# Substitutions in an antibody Fv against a plant EF1B exchange domain

Target sequence: MAGQKLSVLLDVKPWDDETDMVKLEEAVRSVKMEGLTWGASKLVPVGFGMNKLQIMMTVVDDLVCVDDLVEDHLCAEPVNEYVQSCDIASFNKICKCFRA

Starting Fv: VH: EVKLHQSGAELVNPGASVKISCKAPGYDLSLELVEWVKQRPGHGLEWIGEILPGSGITNYNEKFKDKATFTADTSSNTAYMQLSSLTSDDSAVYYCAKEDFKYWGQGTTVTVSS VL: DIELTQSPSSMYASLGERVTITCKASQDIENVLNWFQQKPGKSPKTLIYHADFLGDGVPSRFSGSGSGQDYSLIISSLEFEDMGIYYCLQDNYDPWTFGGGTKLELK

Computed backbone of the complex, before any changes:
């Protein structure tokens, strides 16, 4: 049985207005794992001269737990040099690790 | 730049099988879903299904589950789709795609002789 | 299965014209809607992801909009190379389904 494919939109916020957003995006995209596909992205102003990175990803739910990806990879070393926080802006479906 | 290369055109007899390959030289296919799509004139585009080559996880469109079989060989960086029990309705161009349809193969034309 | 109804099925347009192509889903697909261009003899090329995210290397004259069941692809100023067939795809609900296509020809 194939795993459920989920589309997830992430809001990724830098530490401050001096954070290099190009390097932040490179760090986010450097996270690789089976069942994870990074998609299109854009910078969205959030005030005070700061932007957030809004980035799409697609995950195979049997292999990738979105909460673990955020906590253990995006908000951890080395990515947290650039990334202060990462929030799920939208899910298209409730992921399996949420239900389990 | 990622390039997906598919095997060449096939002319086959009714009732036979054909196996189409999809290869990405210099690109690791194992981590991301490979999609398979059928295109016939007058029938548009149809999603056949997908495979995650590293794990072998597959997901088939119910319409094609008795027609198509996906496999992959990660050592050769190649995904495969086998079509069985061919009829004239199976004559089409078949595409592989990856990275959420960002990259497409050039297509493989299958013609089932009458 | 989710039906995607594209309108128009074909059209003629002049260079420099603003072109709008629509895709209506049979139910809410939560913005998980992609747009593709296919030129004769070529494989499809992705233009728009997730309703309004422009694909890499896609000219800025292309944009997407919409939500829920109703989506649009917009070409702000038509160029000669934009001739072809445009498809929408939803990959929110299994099975993934395509629209019937919109053929765009130069007037």

The target is a Liliopsida protein containing the guanine nucleotide exchange domain of the translation elongation factor EF1B beta/delta subunit. The site spans a face of strands, including K5, T37, K42, T58 and V60, and the loops around E34, L63 and N92. In the starting model, VH lies over the E34 loop, VL reaches K42 and N92, and the chains meet at K5.

Binder residues carry a VH or VL label, and numbering is sequential along each chain. All structures and outcomes here come from prediction, and none is measured. Each trial is compared with the baseline, the best design up to that point.

## Trial 1: VH L52->V

VH L52, in CDR-H2, rests against target E34, G35, V60 and L63. Valine is predicted to diminish binding sharply and is not kept. The variant cannot be placed reliably on the target. Valine is still hydrophobic, but may be too short to span this patch.

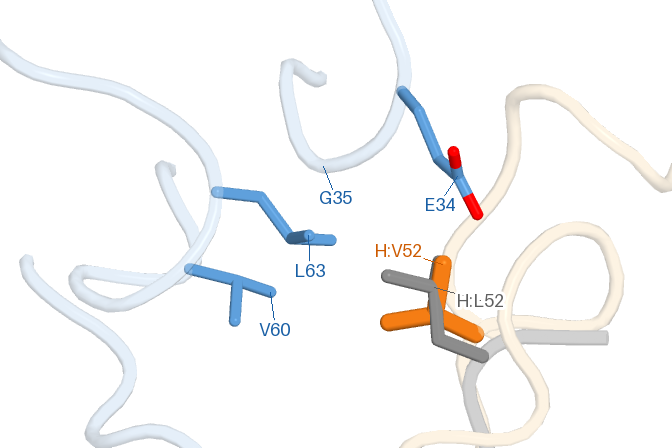
VH L52->V beside target E34, G35, V60 and L63, with the old side chain gray, the new one orange and target residues blue. Only one of the repeated predictions is pictured each time, with dashes for its possible hydrogen bonds; only those that persist from model to model count as bonds in the text.

## Trial 2: VH E35->D

VH E35, in CDR-H1, forms a salt bridge with target K5. Aspartate is predicted to be tolerated, with little change, and the baseline stays. The shorter side chain has no persistent target contact. Other acidic residues around the lysine may make this bridge dispensable.

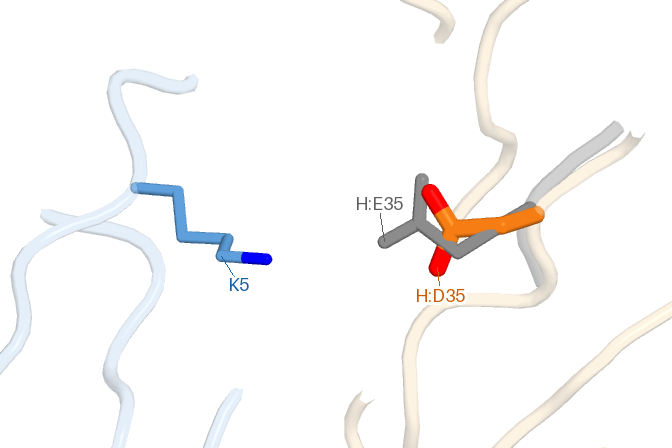
VH E35->D near target K5.

## Trial 3: VH D100->S

VH D100, in CDR-H3, makes a salt bridge with target K5 and both touches and hydrogen-bonds to target T58. The serine variant is expected to be a weaker binder and is dropped. Serine keeps the hydrogen bond but loses the bridge and the packing, suggesting that a hydroxyl supplies only part of what aspartate offers here.

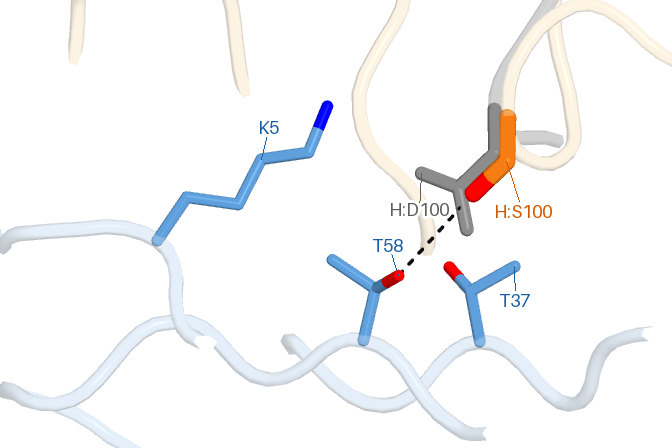
VH D100->S with target K5, T37 and T58.

## Trial 4: VH E32->T and VH L33->D

In CDR-H1, VH E32 contacts target T37, while VH L33 lies against target K5 and V60. The pair is predicted to be damaging, so the baseline stands. No dependable binding geometry emerges. Placing a charge beside the nonpolar V60 may be costly, but this trial does not separate the substitutions.

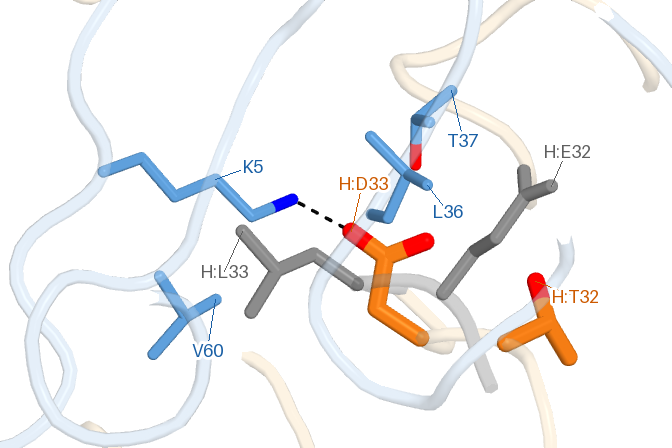
VH E32->T and VH L33->D with target K5, L36, T37 and V60.

## Trial 5: VH L31->I and VH D100->N

VH L31, in CDR-H1, touches target M33 and E34 and shares a backbone hydrogen bond with target G35. VH D100 engages target K5 and T58. Together the substitutions are predicted to diminish binding, and neither is kept. The modelled placement is uncertain. Asparagine, like serine, removes the charge facing K5, although isoleucine's branching near the backbone could also contribute.

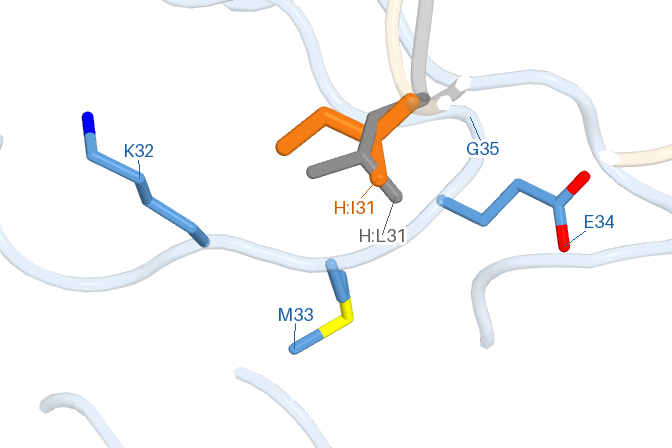
VH L31->I beside target K32, M33, E34 and G35.

## Trial 6: VH S30->L and VL N92->K

VH S30, in CDR-H1, only grazes target E34. VL N92, in CDR-L3, hydrogen-bonds to target N92 and, through its backbone, to target K93. This variant is expected to be a much weaker binder and is discarded. Its contacts cannot be assigned with confidence. Repulsion between the new lysine and target K93 is plausible, but the leucine may share the blame.

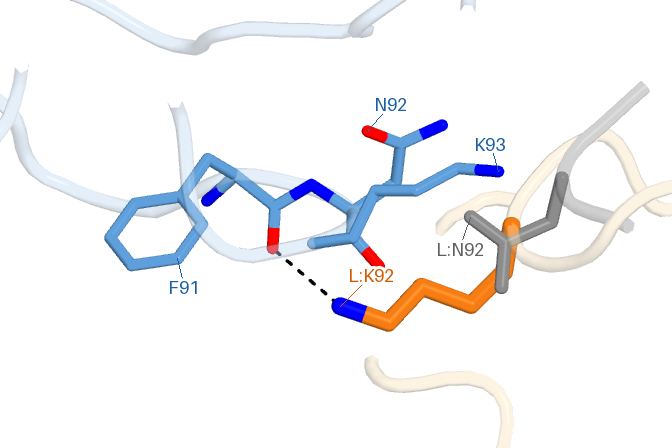
VL N92->K with target F91, N92 and K93.

## Trial 7: VH S55->F

VH S55, in CDR-H2, hydrogen-bonds to target E34 through both backbone and side chain. Phenylalanine is predicted to be severely damaging, and serine stays. The complex has no well-defined arrangement. The likely cause is the exchange of a small hydroxyl, well suited to a carboxylate, for a bulky nonpolar ring.

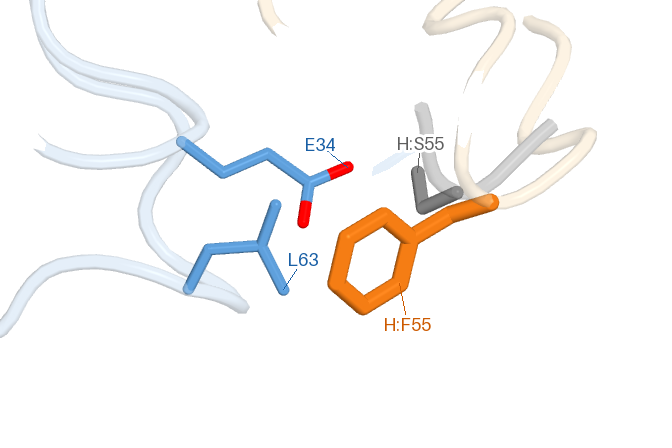
VH S55->F, overlaid on the earlier design's pose, with target E34 and L63.

## Trial 8: VH S55->N and VL E30->L

VH S55 bonds to target E34, while VL E30, in CDR-L1, just brushes target N92. The combination is predicted to diminish binding greatly and is set aside. No trustworthy pose is available to explain it. Asparagine is polar but may not reproduce serine's compact geometry, and the leucine's effect is unresolved.

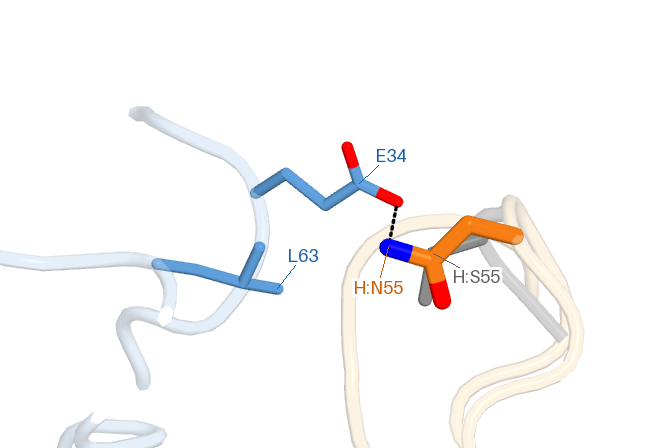
VH S55->N near target E34 and L63.

## Trial 9: VL N92->S

VL N92 makes hydrogen bonds to target N92 and K93. Serine is predicted to boost binding and enters the baseline. It keeps those bonds and adds one from its backbone to target N92, against which VL E30 and VL V32 now also settle. The smaller side chain probably lets this target loop approach more closely.

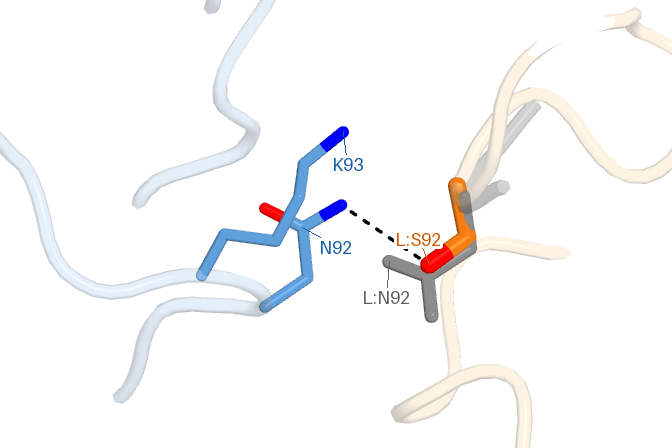
VL N92->S with target N92 and K93.

## Trial 10: VH L33->D

VH L33 offers a nonpolar surface to target K5 and V60. Aspartate alone is predicted to be highly damaging, and the baseline is unchanged. The Fv finds no reliable position. Any attraction to the lysine apparently fails to repay the lost hydrophobic contact in these surroundings.

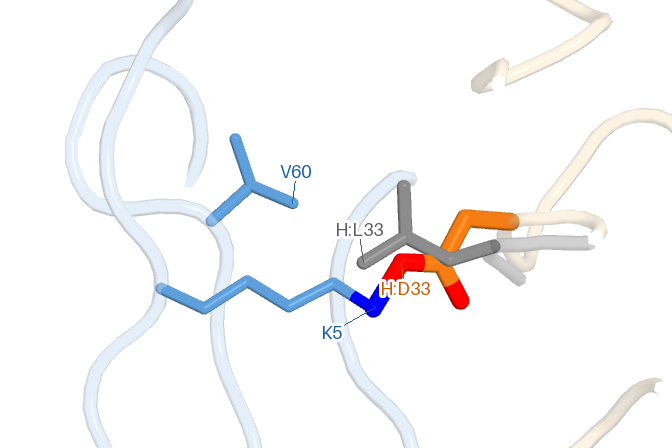
VH L33->D beside target K5 and V60.

## Trial 11: VH E32->T and VH L33->D

This pair is now made with VL S92 present, replacing the residues that contact target T37, K5 and V60. The variant is expected to be a weaker binder than the baseline and is not retained.

VH D33 and VH E50 form salt bridges with target K5, but VH T32 leaves target T37 and only skims E34. VH G54 gains a backbone hydrogen bond to target E34, while VH L31 and VH L52 lose their packing there, and VH L31 loses its bond to target G35. The new bridges seem not to offset this rearrangement. Comparison with trial 10 suggests that threonine softens the cost of aspartate.

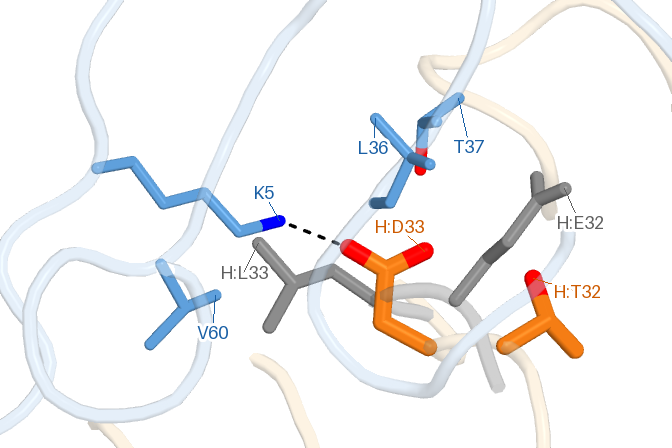
VH E32->T and VH L33->D near target K5, L36, T37 and V60.

## Trial 12: VH L33->D and VH E50->W

VH L33 contacts target K5 and V60, whereas VH E50, in CDR-H2, scarcely reaches K5. The pair is predicted to be advantageous, and both substitutions join the baseline.

VH W50 spreads across target G3, Q4, K5 and V60, while VH D33 lies against K5 and forms a salt bridge with it. VH L52 and VH I57 gain contact with target V60, and VH T58 pairs its backbone with target G3. VL D91 loses its packing and bridge to K5.

Tryptophan is the only difference from trial 10, so it accounts for the reversal. It probably restores hydrophobic cover over V60 and removes a negative charge near the new aspartate. Whether it needs that aspartate is untested.

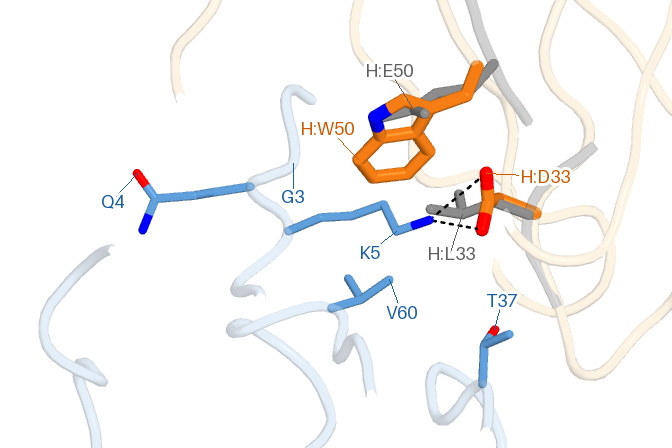
VH L33->D and VH E50->W with target G3, Q4, K5, T37 and V60.

## Trial 13: VH L29->F and VH E32->T

In CDR-H1, VH L29 has no lasting target contact, and VH E32 touches target T37. This variant is expected to be a stronger binder and becomes the baseline. VH F29 remains off the target and VH T32 keeps the T37 contact, so the contacts do not explain the gain. Either substitution might help shape the loop.

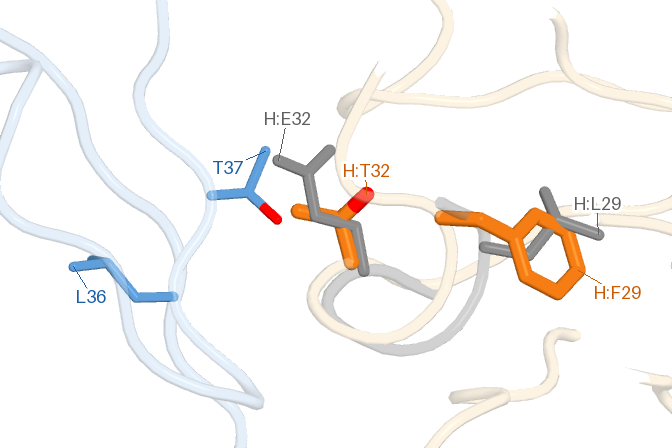
VH L29->F and VH E32->T with target L36 and T37.

## Trial 14: VH S55->Y

VH S55 still holds target E34 through backbone and side-chain hydrogen bonds. Tyrosine is predicted to diminish binding and is not carried forward. It loses those bonds and makes only glancing contact with E34. Its hydroxyl probably sits too far from the backbone to stand in for serine's.

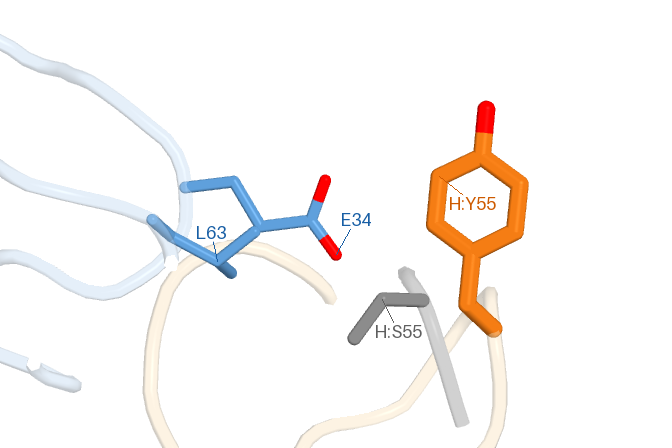
VH S55->Y beside target E34 and L63.

## Trial 15: VH L52->Y and VL E30->H

VH L52 sits against target E34, G35 and V60, and VL E30 against target N92. The pair is predicted to be very damaging, so the baseline holds.

VL H30 preserves its contact, while VH Y52 keeps G35 and V60 but trades target E34 for K5. VH S55 picks up target L63, and VH W50 loses target V60. Crowding between the aromatic rings is a possible cause, though an effect of histidine cannot be excluded.

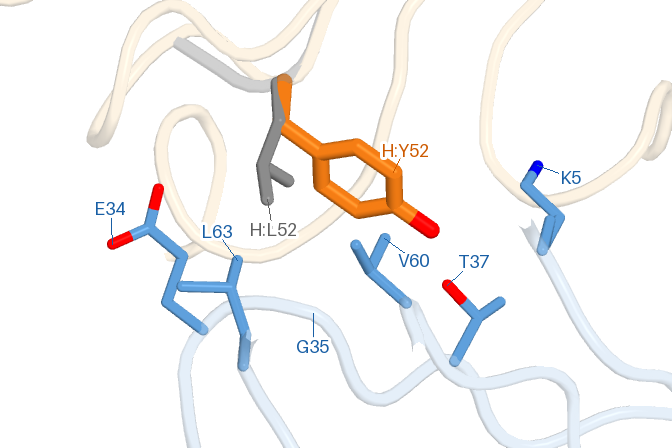
VH L52->Y with target K5, E34, G35, T37, V60 and L63.

## The final design

The best design comes from trial 13 and carries VH L29->F, E32->T, L33->D and E50->W, together with VL N92->S. It is expected to be a much stronger binder than the starting Fv, and its interface is modelled with confidence.

Final Fv: VH: EVKLHQSGAELVNPGASVKISCKAPGYDFSLTDVEWVKQRPGHGLEWIGWILPGSGITNYNEKFKDKATFTADTSSNTAYMQLSSLTSDDSAVYYCAKEDFKYWGQGTTVTVSS VL: DIELTQSPSSMYASLGERVTITCKASQDIENVLNWFQQKPGKSPKTLIYHADFLGDGVPSRFSGSGSGQDYSLIISSLEFEDMGIYYCLQDSYDPWTFGGGTKLELK

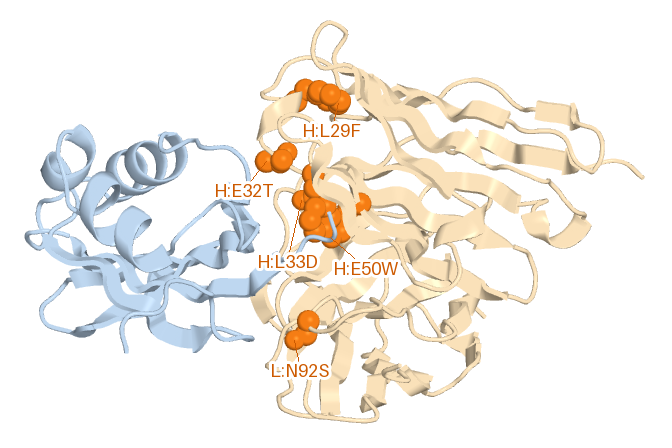
The final complex, with the target pale blue, the binder pale orange and side chains that differ from the start as orange spheres.

## What this target wants from a binder

Around target K5 and V60, the predictions favor negative charge combined with hydrophobic cover. VH D100 does better than its neutral replacement serine, and aspartate at VH 33 is favored only alongside tryptophan at VH 50. Not every salt bridge appears essential: the one from VH E35 is lost with little predicted effect.

At the flanking loops, the predictions favor a close fit. They prefer leucine at VH 52, serine at VH 55 to bond with target E34, and serine at VL 92 against target N92 and K93. VH F29 and VH T32 are favored as a pair. VL D52 and VL F53 supply an acid and an aromatic surface around target K42, though neither is varied.

The predictions argue against shortening VH L52, enlarging VH S55, neutralizing VH D100, or putting an acid at VH 33 without replacing the lost nonpolar surface.